The surface this nanobody covers on the bacterial protein TdcF consists of one face of a helix, a neighbouring strand, and the loops that follow each. It offers hydrophobic side chains, backbone groups available for hydrogen bonding, and a scattering of charges.

Target sequence: MGEKLDITEQTKKCFAHLQNVMDETELTFDDLVKVNVYLTSMQHFKAMNAVYEQAFAAPYPARTCVAVLELPLDADVEIECIAKKS

Starting nanobody: EVQLVESGGGLVQPGGSLRLSCAASGFTFSSYYIGWFRQAPGQEREFVALIDDSGDDTDYSDSAKGRFTISRDNAKNTVYLQMNSLKPEDTGVYFCAASDYLIVSPRSLELDYWGQGTQVTVSS

Residues are numbered sequentially along each chain, not by an antibody scheme. Nothing here is measured in a lab: the structures are predictions, and every effect is judged from the computed interface. Each design is compared with its parent, the best design up to that point.

Q: Binder S105, in CDR3, grazes target L18, V21 and E80. What would you expect from S105→W?

A: Expect far weaker predicted binding. The model cannot place this design with confidence, perhaps because a bulky hydrophobic ring does not fit where the small serine sits. The starting design remains the parent.

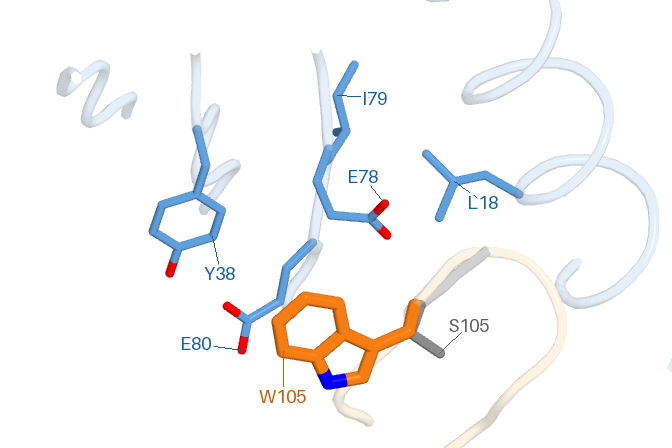
S105→W, with the old side chain in gray, the new one in orange, and target L18, Y38, E78, I79 and E80 in blue. Throughout, dashed lines are the polar contacts of just the one model drawn; the text follows the consensus of the predictions, so the two can differ.

Q: Binder D53, in CDR2, has no consistent contact with the target. Is D53→E a good idea or a bad one?

A: A good idea: predicted affinity rises. E53 forms a salt bridge with target K84, and binder Y33 now rests against that lysine too. The extra methylene probably brings the charge within reach. This design becomes the parent.

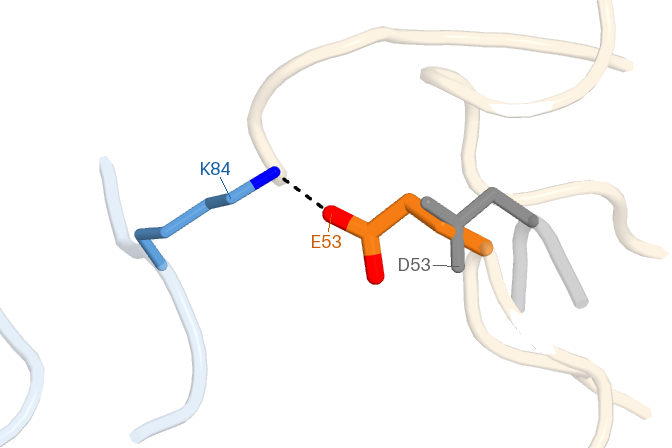
D53→E beside target K84.

Q: Binder D57, also in CDR2, makes a salt bridge with target K85. Does D57→P damage binding?

A: It does; predicted binding suffers badly, and no reliable pose emerges. Proline removes the charge and constrains the backbone, and either could unsettle the loop. We keep D57.

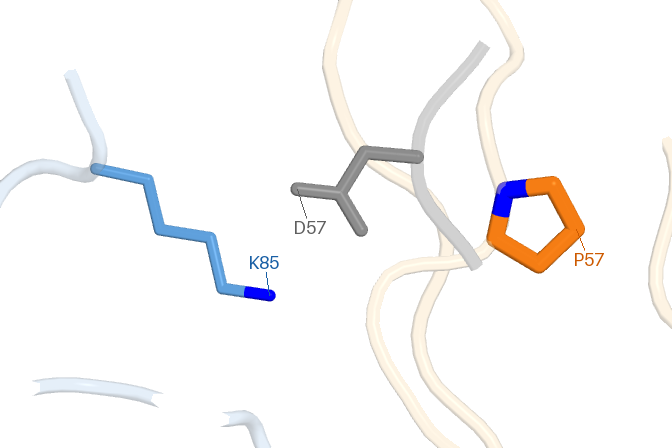
D57→P laid onto the parent's pose, with target K85.

Q: How does S105→I alter recognition, at the CDR3 serine that brushes target L18, V21 and E80?

A: Predicted recognition worsens sharply, leaving the binder's placement uncertain. Isoleucine is smaller than tryptophan, but its hydrophobic bulk branches close to the backbone and may crowd the same spot.

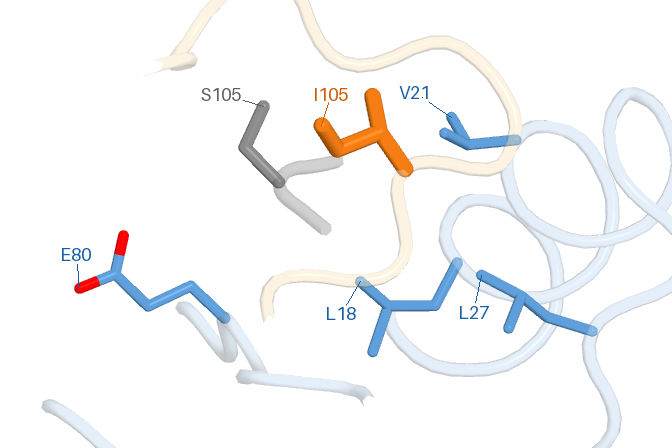
S105→I laid onto the parent's pose, with target L18, V21, L27 and E80.

Q: Binder Y33, in CDR1, lies against target K84 and hydrogen-bonds to the backbone of K85. What would you expect from Y33→D?

A: Expect much weaker binding in the model, which finds no convincing complex. An acid near lysines sounds attractive, but aspartate is probably too short to replace either the ring's packing or the hydroxyl's hydrogen bond.

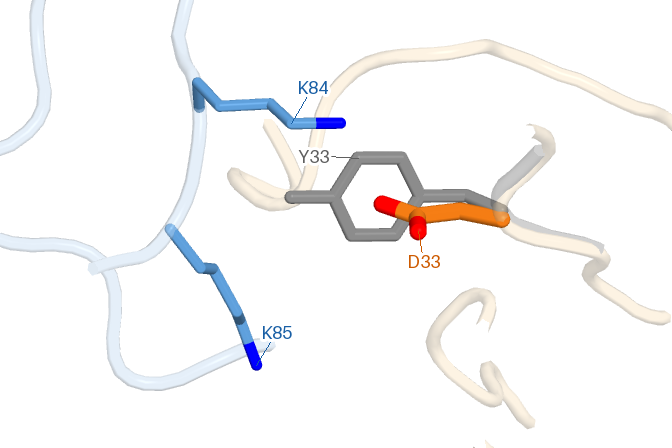
Y33→D laid onto the parent's pose, with target K84 and K85.

Q: Binder L109, in CDR3, lightly contacts target V21, T25 and L27. L109→K: good idea or bad?

A: Bad; predicted binding drops steeply, with no dependable pose to inspect. Even light contact can matter, and a charge beside this mostly nonpolar patch would likely lose water without gaining a partner.

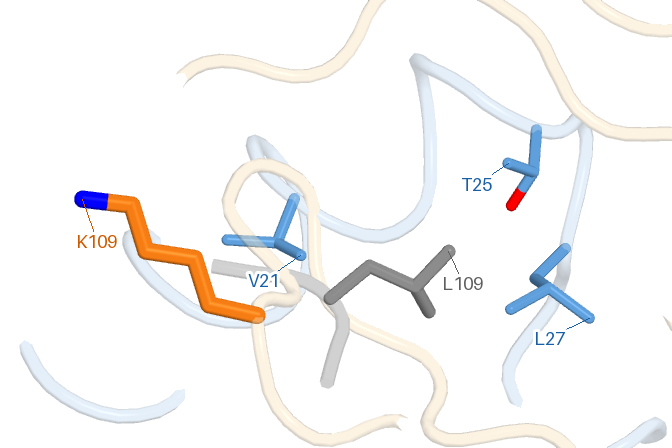
L109→K laid onto the parent's pose, with target V21, T25 and L27.

Q: Binder D59, in CDR2, packs against target T25 and forms a salt bridge with K85, while sitting near the like charge of E26. Does D59→E do damage?

A: It does, severely, in the prediction. Without a trustworthy pose the cause is unclear, though a longer acid might carry its charge closer to target E26. A conservative mutation is not always a safe one.

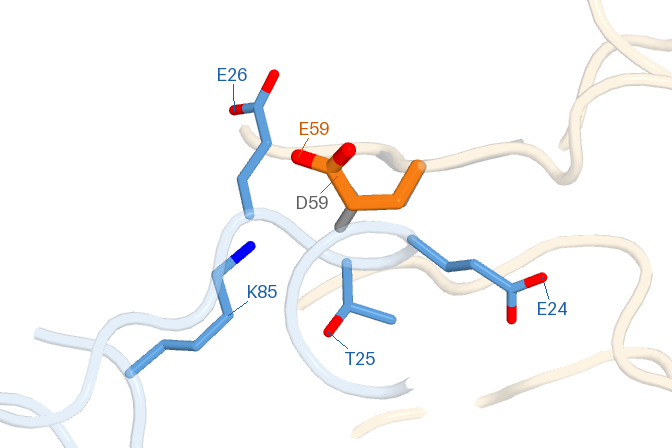
D59→E with target E24, T25, E26 and K85.

Q: Binder V104, in CDR3, nestles against target L18, V21 and M22, and its backbone hydrogen-bonds to that of C81. How does V104→Y alter recognition?

A: Modelled recognition becomes far worse, and the binder finds no settled position. The ring probably overfills the space beside the helix, which could also pull the paired backbones apart.

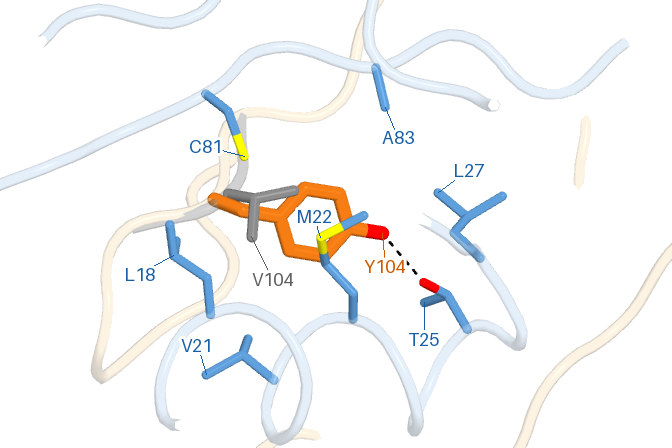
V104→Y among target residues including L18, V21, M22 and C81.

Q: Return to binder S105, just touching target L18, V21 and E80. What would you expect from S105→L?

A: Expect a large loss of predicted binding, again without a credible pose. Leucine branches farther out than isoleucine, so hydrophobic bulk seems a likelier problem than the branch point.

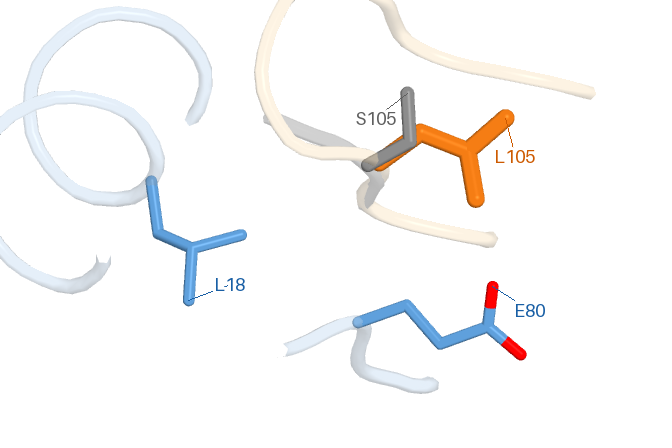
S105→L with target L18 and E80.

Q: Binder D100, in CDR3, uses its backbone to hydrogen-bond to target K84. Is D100→E a good idea or a bad one?

A: Good; computed affinity rises. E100 makes the same backbone bond, so the contacts do not explain the gain. The parent now carries D53→E + D100→E.

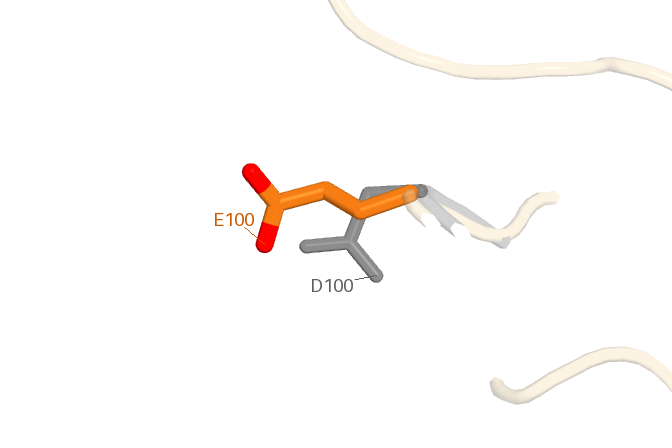
D100→E, with no target residue close enough to be drawn.

Q: Binder S108, in CDR3, skims target V21. Does S108→L damage binding?

A: It does; predicted binding suffers. Leucine still only skims V21, so its added bulk buys no real packing and may be awkward for the loop to accommodate.

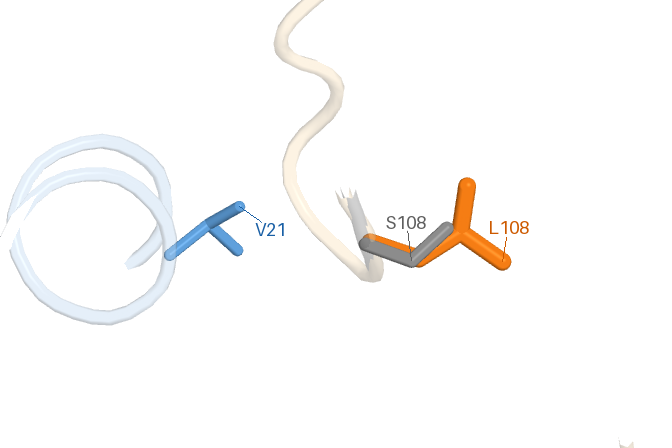
S108→L beside target V21.

Q: How does D57→W alter recognition, replacing the CDR2 acid that pairs with target K85?

A: Predicted recognition worsens greatly. W57 lies against target T25 and K85 but cannot form a salt bridge. Binder D59 also loses its bridge to K85, while binder F47 and L50 lose their packing against target E24 and T25, respectively. The large ring appears to make its contacts at its neighbours' expense.

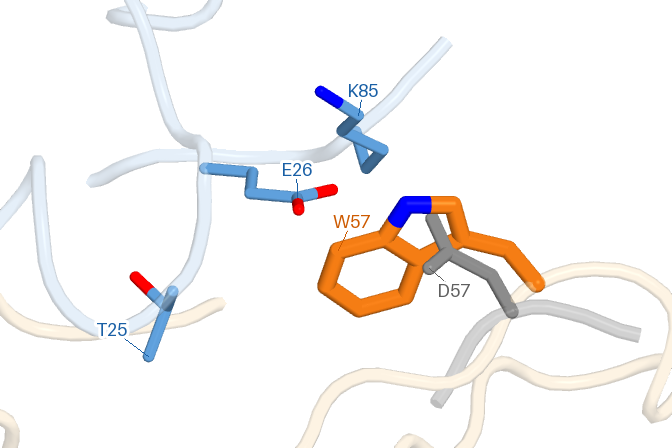
D57→W with target T25, E26 and K85.

Q: Binder S105 still makes glancing contact with target L18, V21 and E80. What would you expect from S105→N?

A: Expect roughly unchanged binding in the model. Asparagine keeps those light contacts and adds one with target I79. A compact polar side chain seems acceptable where hydrophobic ones are not, but with no clear gain the parent keeps serine.

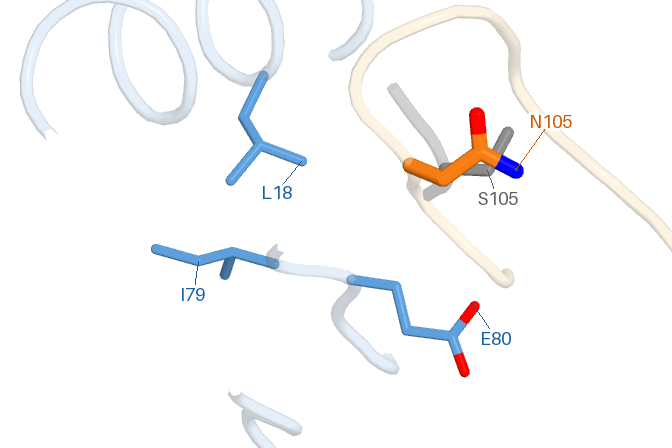
S105→N with target L18, I79 and E80.

Q: Binder V104 sits against target L18, V21 and M22 and pairs its backbone with C81. V104→F: good idea or bad?

A: Bad; predicted binding falls a long way, and the complex cannot be modelled confidently. Phenylalanine lacks tyrosine's hydroxyl yet fares similarly, which points to the size of the ring as the trouble.

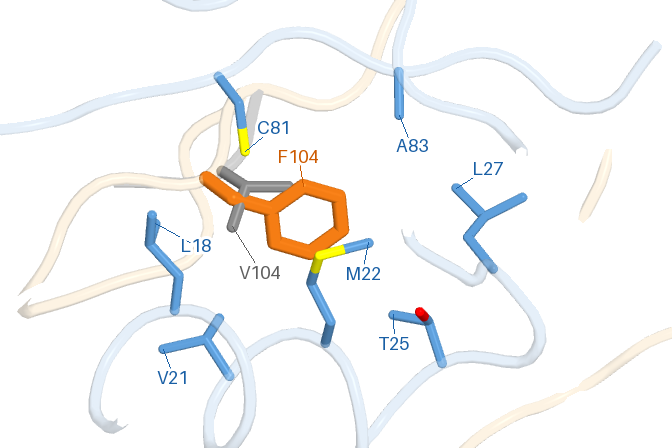
V104→F among target residues including L18, V21, M22 and C81.

Q: Binder D59 rests on target T25, near E26, and bridges to K85. Does D59→Y damage binding?

A: It doesn't; predicted binding is about the same. Y59 packs against target T25, E26 and K85, although neither it nor binder D57 now has a salt bridge to K85. Broader packing and relief from repulsion may offset those losses. The parent retains D59.

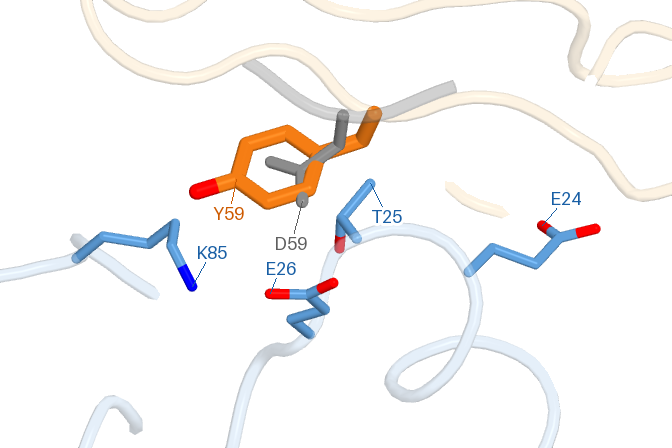
D59→Y with target E24, T25, E26 and K85.

Q: How does S108→G alter recognition, given that this CDR3 serine only brushes target V21?

A: Predicted recognition improves. The contact with V21 stays marginal and offers no explanation. Glycine may let the loop adopt a more comfortable shape, which would also fit the loss with leucine. The parent becomes D53→E + D100→E + S108→G.

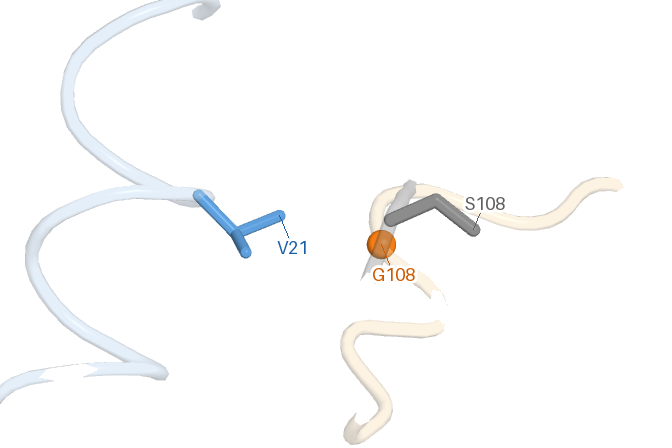
S108→G beside target V21.

Q: Binder L102, in CDR3, presses against target L27 and A83 and shares a backbone hydrogen bond with A83. What would you expect from L102→V?

A: Expect far weaker predicted binding. The backbone bond survives, but the packing against L27 and A83 disappears, probably because valine is too short. New packing of binder D57 against target K85, and of binder L109 against target V21, does not compensate.

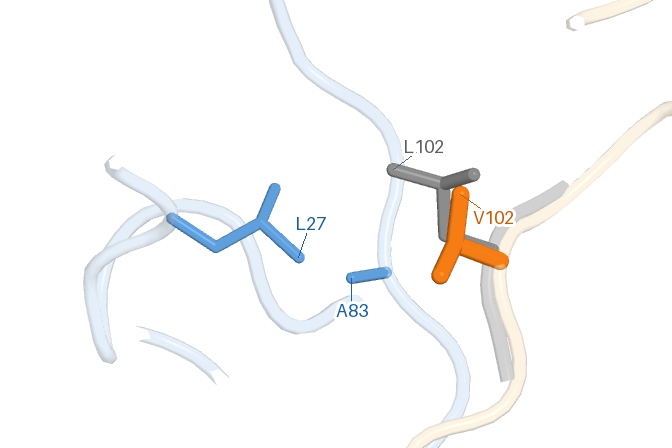
L102→V with target L27 and A83.

Q: Binder E53, in CDR2, holds a salt bridge with target K84. Is E53→I a good idea or a bad one?

A: Bad; computed binding drops. Isoleucine makes no lasting target contact, and binder E100 loses its backbone bond to K84 as well. Taken with the aspartate result, this suggests that the position needs both charge and reach.

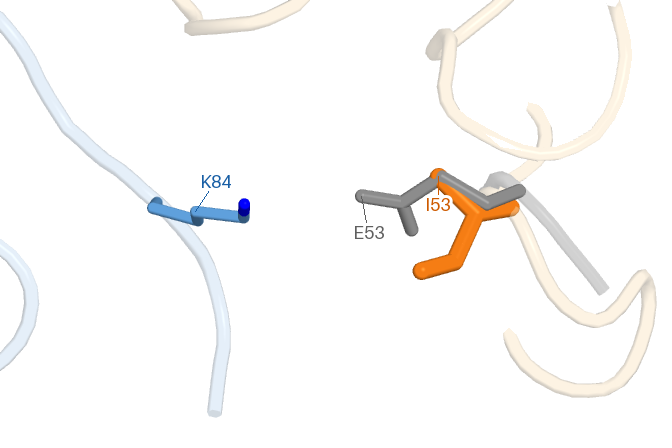
E53→I beside target K84.

Q: Binder S31, in CDR1, makes faint contact with target K84. Does S31→D damage binding?

A: It doesn't; predicted binding holds steady. Aspartate also just grazes K84, presumably too far out for a salt bridge. The parent keeps S31.

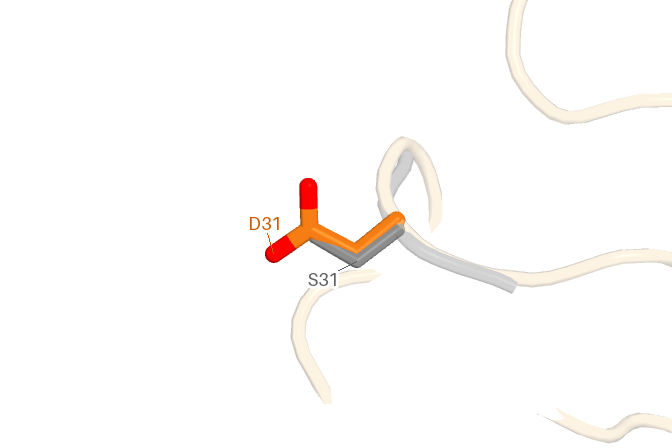
S31→D, with no target residue close enough to be drawn.

The best design overall carries D53→E + D100→E + S108→G. It ranks far above the start in predicted binding, and its modelled interface is moderately confident.

Final sequence: EVQLVESGGGLVQPGGSLRLSCAASGFTFSSYYIGWFRQAPGQEREFVALIDESGDDTDYSDSAKGRFTISRDNAKNTVYLQMNSLKPEDTGVYFCAASEYLIVSPRGLELDYWGQGTQVTVSS

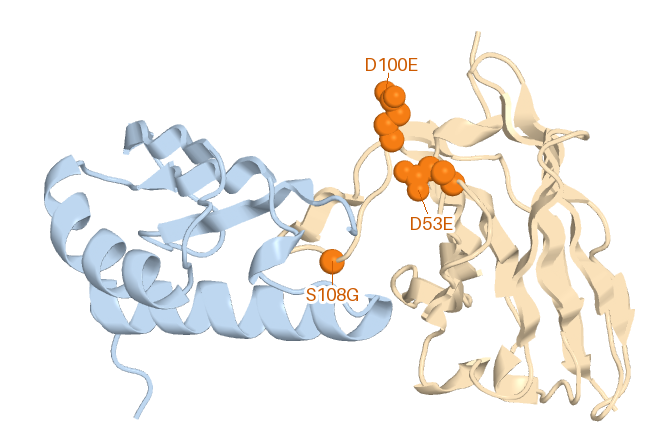
The whole final complex, with the target in pale blue, the binder in pale orange, and side chains that differ from the start as orange spheres.

So what does TdcF want from a binder? The predictions favor a CDR3 that pairs its backbone with target C81 and A83 while presenting hydrophobic side chains of closely matched size. That means leucine at binder position 102, where valine appears too short, and valine at 104, where aromatic rings appear too large. Nearby, they favor a compact polar residue at 105, glycine at 108 and leucine over lysine at 109.

Around target K84 and K85, the predictions favor tyrosine at binder position 33, glutamate at 53 and 100, and aspartate at 57. Position 59 accepts aspartate or tyrosine, and binder F47 and L50 supply packing at the end of the target helix. They argue against hydrophobic bulk at binder positions 105 and 108, proline or tryptophan at 57, and choosing an acid merely because a lysine is near: aspartate adds nothing at 31 and costs heavily at 33, as glutamate does at 59.